# An antibody Fv against chicken prolyl 3-hydroxylase 1

The target came from chicken prolyl 3-hydroxylase 1 (P3H1), a collagen-modifying enzyme. The site was mostly loops, with some strand and a little helix.

Target sequence: SHLVCRTAIDEKQEGRSDNSHEVHVDNCILNAEALVCVKEPPAYTFRDYSAILYLNGDFEGGAFYFTELDAKTQTAEVQPQCGRAVGFSSGSENPHGVKAVTKGQRCAIALWFTL

Starting antibody: VH: QVQLQQSGPRLVRPSQTLSLTCAISGDSVSSNSAAWSWIRQSPSRGLEWLGRTYYRSKWYNDYAVSVKSRITVNPDTSRNQFTLQLNSVTPEDTALYYCTTDYPEYWGFDYWGQGTLVTVSS VL: QSALTQPASVSGSPGQSITISCTGTSSDVGGYNYVSWYQQHPDKAPKVLLYEVSNRPSGVSSRFSGSKSGNTASLTISGLQAEDQADYHCSSYTSSSTWVFGGGTKLTVL

Predicted structure:
Amino acid sequence: SHLVCRTAIDEKQEGRSDNSHEVHVDNCILNAEALVCVKEPPAYTFRDYSAILYLNGDFEGGAFYFTELDAKTQTAEVQPQCGRAVGFSSGSENPHGVKAVTKGQRCAIALWFTL
Amino acid sequence: QVQLQQSGPRLVRPSQTLSLTCAISGDSVSSNSAAWSWIRQSPSRGLEWLGRTYYRSKWYNDYAVSVKSRITVNPDTSRNQFTLQLNSVTPEDTALYYCTTDYPEYWGFDYWGQGTLVTVSS
Amino acid sequence: QSALTQPASVSGSPGQSITISCTGTSSDVGGYNYVSWYQQHPDKAPKVLLYEVSNRPSGVSSRFSGSKSGNTASLTISGLQAEDQADYHCSSYTSSSTWVFGGGTKLTVL
């Protein structure tokens, strides 16, 4: 498991749009321009399933989102909520990222499973 | 907390082999979550990634094209270390050498050794 | 020389914002979100400021931010302070499973 906390940019820098996590895949190396994800070391190829457990919800922004392999075309979005879990297969079918946290602090636990 | 401690000679003659060692504390060289790299720095070339070793069910190496024919990076699991061996050195290999970690979760070099300035001259 | 192109130097006054560019190709900066930035003060090892284009490690000021468009990644430093005077390096993962660095940028705080 892995605890992740991301704090919003202060008020003087309000309006910035840099993502908290850029789009990636948990068990392969994503090349978004070539539209391929190569399942080879040093990537954590042994990850079969992933989960995110949100520890709080008193922040703005920070939405978890899925994309196509292009890392741009959003296919789904999950709003954070304390106690909400998001589970998904770790492979190339689920590129994902986290949008900027615009106010407050987002904390979550990441989990990975091997079958 | 990972710490990296470098050792090795600071003066090497041309055509000889440069050998440096990096001792790891706070993690294992055989960790399935880390990779262990060497990077050097010189005024003319700036920072230059040389190569890495890592364990994922077996040992792997990746090397920069510029040094691939001369470089070996080896783990030493009994001493929890990894080494740089660069053959047939020339004065162009004079540089400040660093060992580093990268964890693919971060995709960057977050722990650095103290650096070893190696001079190649006769 | 260096695989990634950075300006050799940039300058700014305290309180200003500055941006340092890092231009590569589709085989590195353009293809991957595995771009990182390092700050290096004289006689010190580099220290990571950002990884994965825009992610700040714990302990790095929110004044540092990153972005990428096409083959160019950018580091922005807002609210410039005297302590920000240093060398800044970018790096990227490549399609050959290697890492490459930019040539470095010397930031002067006026």

All structures and outcomes here were computed predictions, and none was tested in the laboratory. Numbering runs sequentially along each chain; antibody residues carry VH or VL, and all others belong to the target.

Initially, VH gathered around Pro41, Pro42 and Tyr44, while VL reached from Arg6 and Arg16 past His21 to Ile29 and Ala32.

## VL glycine 31 to serine and tryptophan 99 to tyrosine

VL Gly31, in CDR-L1, shared a backbone hydrogen bond with Ala32; VL Trp99, in CDR-L3, had no steady target contact. The variant was a better predicted binder, and both swaps were kept. VL Ser31 preserved that bond and added another to Asn31, while VL Tyr99 stayed off the target. Either swap could have been responsible.

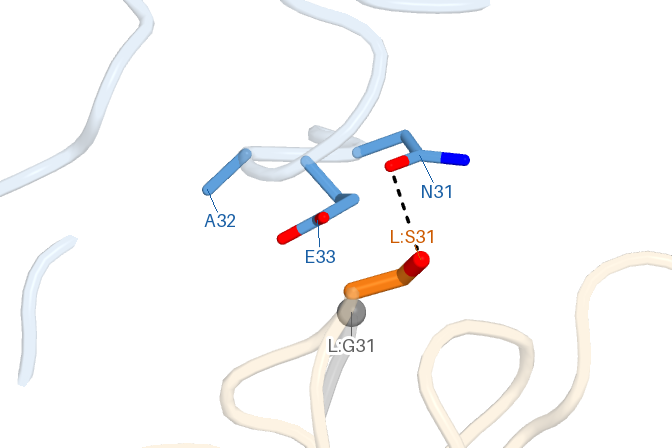
VL glycine 31 (gray) to serine (orange), beside the target's Asn31, Ala32 and Glu33 (blue). The close-ups each come from a single predicted structure, whose polar contacts are dashed; the text follows the consensus of the predictions, so the two can differ.

## VH serine 33 to tyrosine and threonine 100 to alanine

VH Ser33, in CDR-H1, rested against Tyr44 and hydrogen-bonded to it through its own backbone; VH Thr100, in CDR-H3, lacked a regular target partner. Predicted binding hardly changed, so neither swap stayed. The tyrosine also reached Phe46, but VH Glu105 lost its backbone bond to Tyr44, perhaps offsetting that gain.

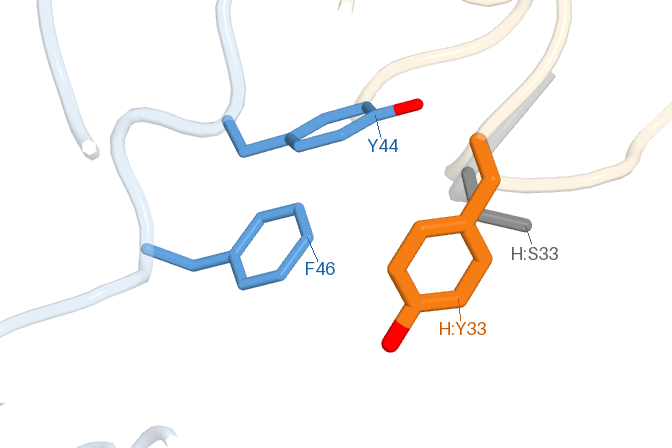
VH serine 33 to tyrosine, with Tyr44 and Phe46.

## VH tyrosine 54 to tryptophan

In CDR-H2, VH Tyr54 lay against Pro41 and Pro42. Tryptophan gave a poorer predicted binder and was dropped. It met Glu40 and Pro41, and the antibody sat differently. Aromatic rings often suit proline, but this larger one probably did not fit the original arrangement.

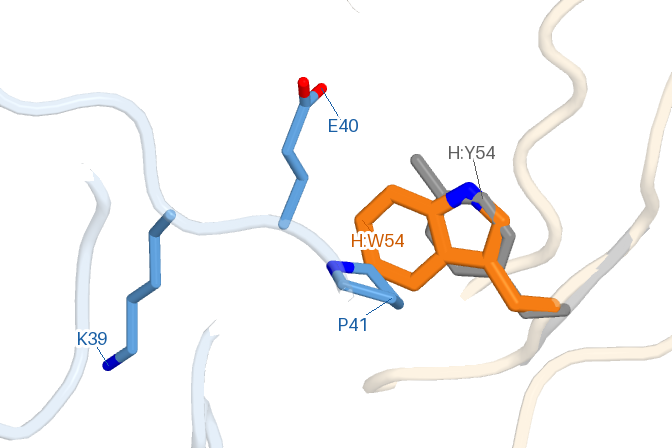
VH tyrosine 54 to tryptophan near Lys39, Glu40 and Pro41, with the old binder overlaid on the new pose.

## VL serine 31 to glycine and glutamate 52 to tyrosine

VL Ser31 bonded to Asn31 and Ala32, while VL Glu52, in CDR-L2, only grazed His21, Glu22 and His24. This pair was discarded as a poorer predicted binder. The tyrosine settled against His21 and His24, but the glycine held neither bond. The bulky ring may have disturbed how VL sat.

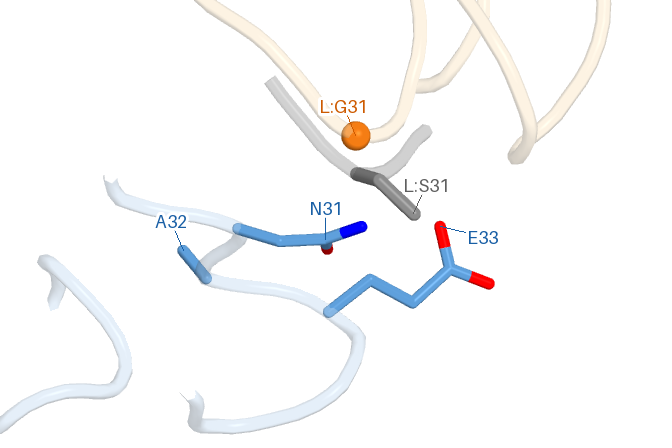
VL serine 31 to glycine, with Asn31, Ala32 and Glu33.

## VL serine 26 to arginine and serine 31 to glycine

Within CDR-L1, VL Ser26 touched Glu33, and VL Ser31 held Asn31 and Ala32. The prediction roughly matched the best design so far, which stood. Glycine kept the Ala32 bond. Arginine touched Glu33 without forming a salt bridge, so its charge apparently added little.

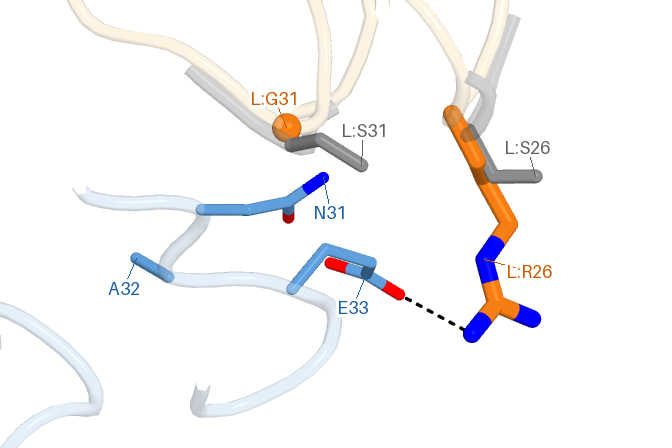
VL serine 26 to arginine and serine 31 to glycine, with Asn31, Ala32 and Glu33.

## VL serine 31 to glycine

Here VL Ser31, the partner of Asn31 and Ala32, changed alone. The result was a comparable predicted binder, and serine stayed. Glycine retained only the backbone bond to Ala32, so the hydroxyl seemed dispensable. That pointed to VL Tyr52 for the earlier setback and VL Tyr99 for the earlier gain, which target contacts did not explain.

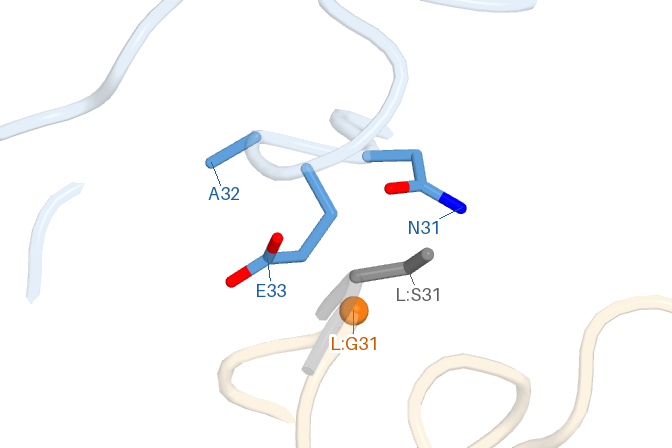
VL serine 31 to glycine, beside Asn31, Ala32 and Glu33.

## VH serine 33 to tyrosine and VL asparagine 55 to tyrosine

VH Ser33 sat against Tyr44, and VL Asn55, in CDR-L2, hydrogen-bonded to His21. A better predicted binder emerged, and both swaps were carried forward. VH Tyr33 spanned Tyr44 and Phe46, while VL Tyr55 leaned on His21, plausibly burying more surface. VH Tyr33 had brought no gain in its earlier pairing, hinting at VL Tyr55, but neither was tried alone.

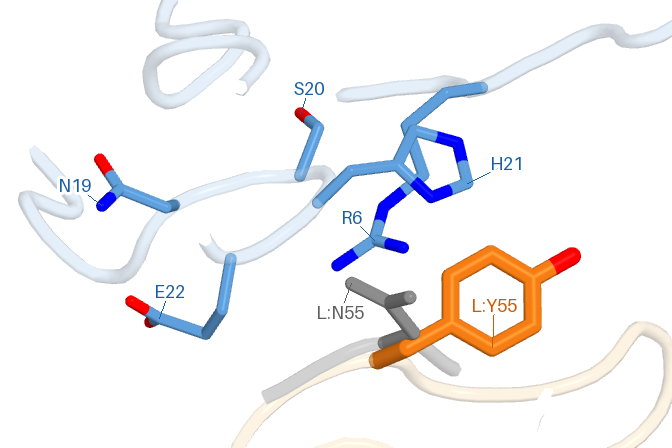
VL asparagine 55 to tyrosine, with Arg6 and Asn19 through Glu22.

## VH alanine 34 to tyrosine and VL serine 31 to glycine

VH Ala34, in CDR-H1, made no lasting target contact; VL Ser31 bonded to Asn31 and Ala32. Predicted binding stayed level, and neither swap was adopted. The tyrosine found no partner, and glycine gave up the Asn31 bond. Small gains and losses elsewhere may have balanced.

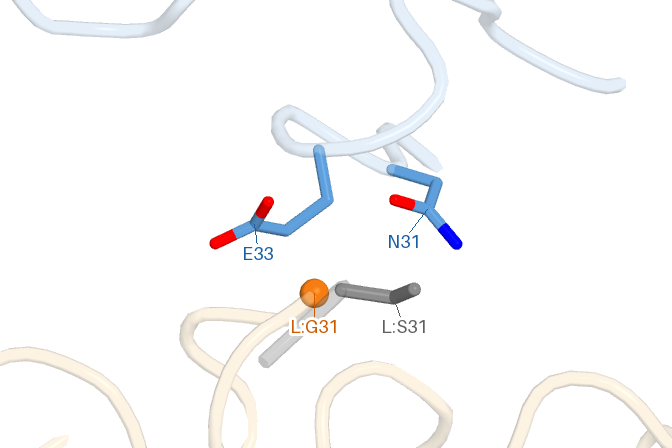
VL serine 31 to glycine, with Asn31 and Glu33.

## VH aspartate 102 to glutamate and VL serine 31 to glycine

VH Asp102, in CDR-H3, had no consistent target partner, while VL Ser31 still held Asn31 and Ala32. The variant was neither a better nor a poorer predicted binder and was set aside. Glycine again kept the Ala32 bond, and the longer acid engaged nothing steadily, which probably explained the tie.

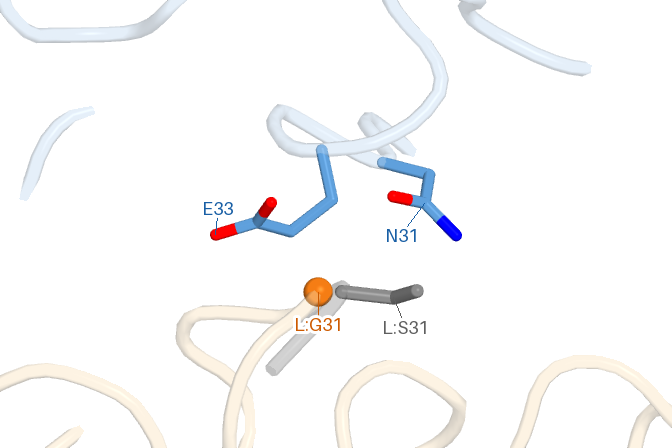
VL serine 31 to glycine, near Asn31 and Glu33.

## VH glycine 108 to alanine and VL arginine 56 to glutamate

VH Gly108, in CDR-H3, lacked steady target contact, and VL Arg56, in CDR-L2, sat near the similarly charged Arg16. Computed binding was about the same, leaving the best design so far in place. Glutamate formed a salt bridge with Arg16, but VH lost contacts with Pro42 and Ala43, possibly cancelling any benefit.

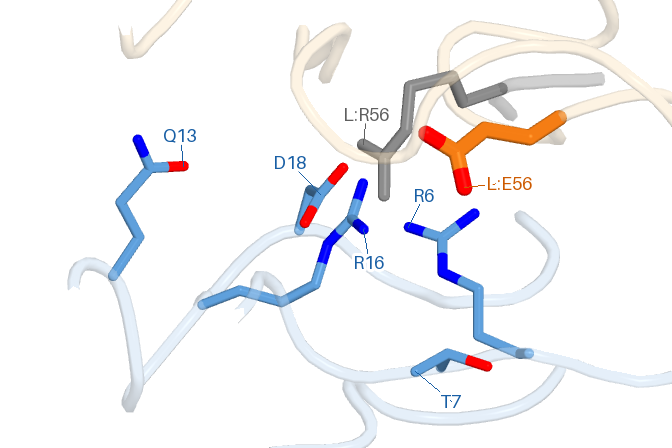
VL arginine 56 to glutamate, with Arg6, Thr7, Gln13, Arg16 and Asp18.

## VH tyrosine 33 to serine, VL serine 31 to glycine and VL tyrosine 55 to glutamate

VH Tyr33 covered Tyr44 and Phe46, VL Ser31 held Asn31 and Ala32, and VL Tyr55 touched His21. Together the swaps made a poorer predicted binder and were rejected. VH Ser33 missed Phe46 and VL Gly31 lost the Asn31 bond, although VL Glu55 hydrogen-bonded to His21. Since the glycine alone had been neutral, replacing one or both tyrosines was the likely cost.

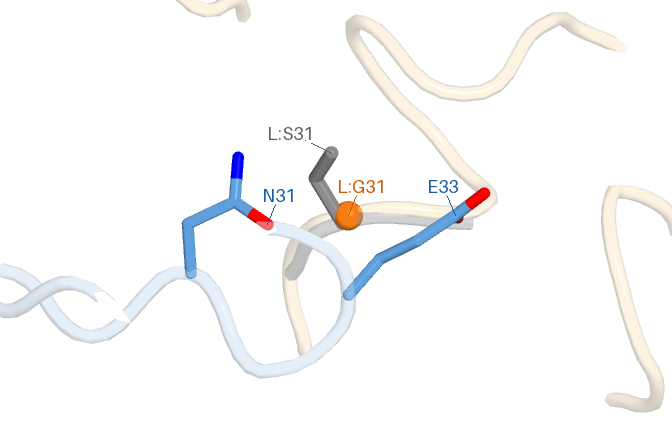
VL serine 31 to glycine, alongside Asn31 and Glu33.

## VH tyrosine 33 to serine, threonine 100 to alanine and tyrosine 103 to tryptophan

VH Tyr33 contacted Tyr44 and Phe46; in CDR-H3, VH Thr100 had no steady partner and VH Tyr103 merely brushed Tyr44. This too was a poorer predicted binder and went no further. Serine gave up Phe46, and tryptophan still only skimmed Tyr44. Losing VH Tyr33 was a plausible cause, though the other swaps could have contributed.

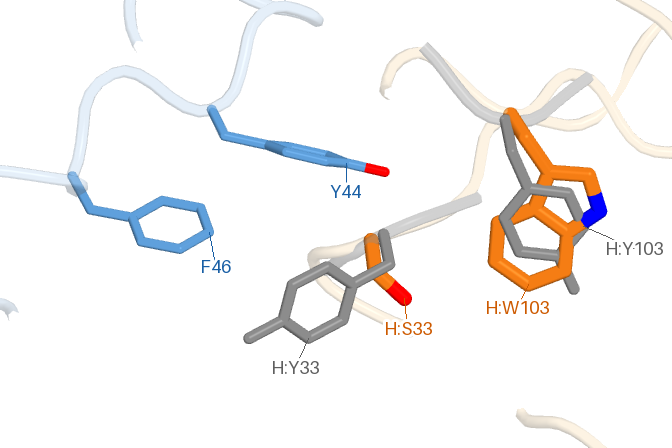
VH tyrosine 33 to serine and tyrosine 103 to tryptophan, with Tyr44 and Phe46.

## VL arginine 56 to tyrosine

VL Arg56 still placed its positive charge near Arg16. Tyrosine made a slightly better predicted binder and was kept. It lay against Arg6 and hydrogen-bonded to the Thr7 backbone. The glutamate variant had also removed the repulsion without a net gain, so these new contacts may have mattered more than charge.

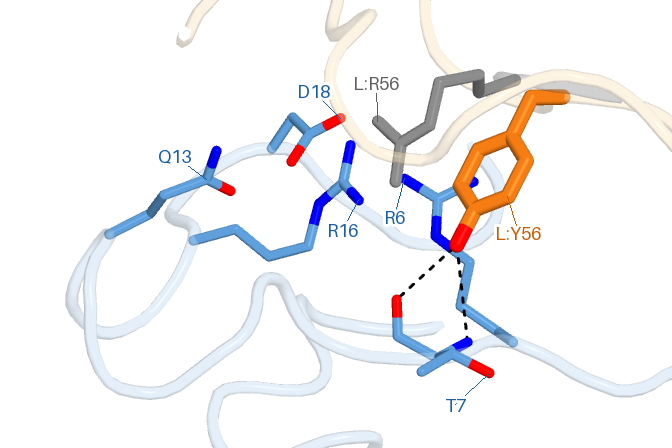
VL arginine 56 to tyrosine, with Arg6, Thr7, Gln13, Arg16 and Asp18.

## VL valine 53 to histidine

VL Val53, in CDR-L2, nestled against Glu22. With histidine the antibody was a poorer predicted binder, so valine remained. A backbone hydrogen bond to Glu22 replaced the packing, while VH Glu105 traded its Tyr44 bond and Trp112 contact for a salt bridge with Arg6. The larger side chain seemed to have shifted the wider interface.

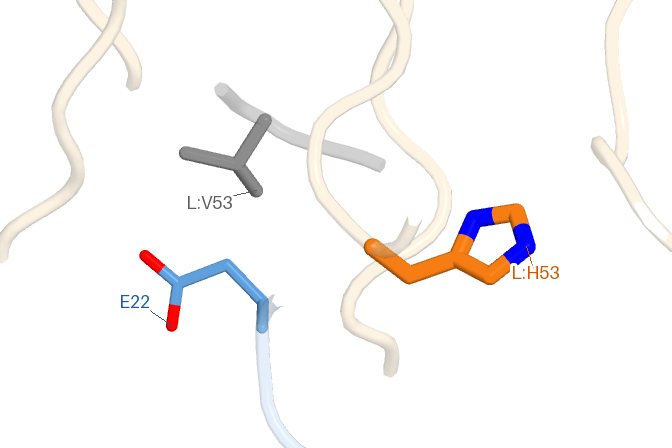
VL valine 53 to histidine near Glu22, with the old binder overlaid on the new pose.

## The resulting design and what the target favored

The best design overall combined VH serine 33 to tyrosine with VL glycine 31 to serine, asparagine 55 to tyrosine, arginine 56 to tyrosine and tryptophan 99 to tyrosine. It was a far better predicted binder than the start, with an interface modelled at moderate confidence.

Final sequences: VH: QVQLQQSGPRLVRPSQTLSLTCAISGDSVSSNYAAWSWIRQSPSRGLEWLGRTYYRSKWYNDYAVSVKSRITVNPDTSRNQFTLQLNSVTPEDTALYYCTTDYPEYWGFDYWGQGTLVTVSS VL: QSALTQPASVSGSPGQSITISCTGTSSDVGSYNYVSWYQQHPDKAPKVLLYEVSYYPSGVSSRFSGSKSGNTASLTISGLQAEDQADYHCSSYTSSSTYVFGGGTKLTVL

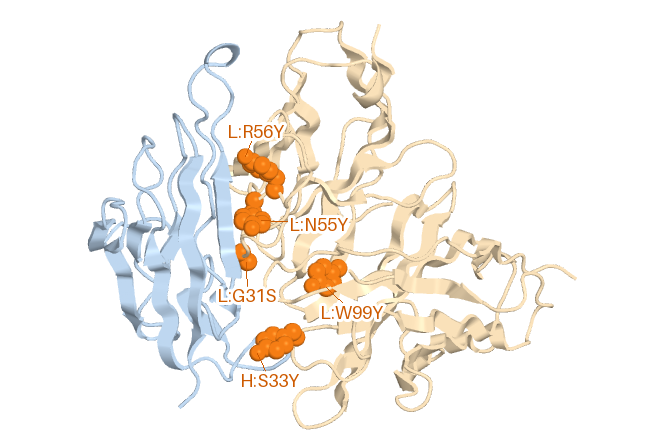
The final complex, with the target pale blue, the antibody pale orange and side chains changed from the start as orange spheres.

The predictions favored tyrosines at the interface: VH Tyr33 over Tyr44 and Phe46, VL Tyr56 against Arg6, and VL Tyr55, which ended up against Val4. Inherited aromatics supplied much of the rest, with VH Tyr54 on Pro41 and Pro42, and VH Trp107, VL Tyr32 and VL Tyr93 around Ile29. VL position 31 accepted serine or glycine, and VL Tyr99 probably helped indirectly.

They argued against tryptophan at VH 54, histidine at VL 53 and probably tyrosine at VL 52, and showed no gain from variants introducing charged residues. This site seemed to prefer tyrosine where there was room, and no extra bulk where a residue already fitted.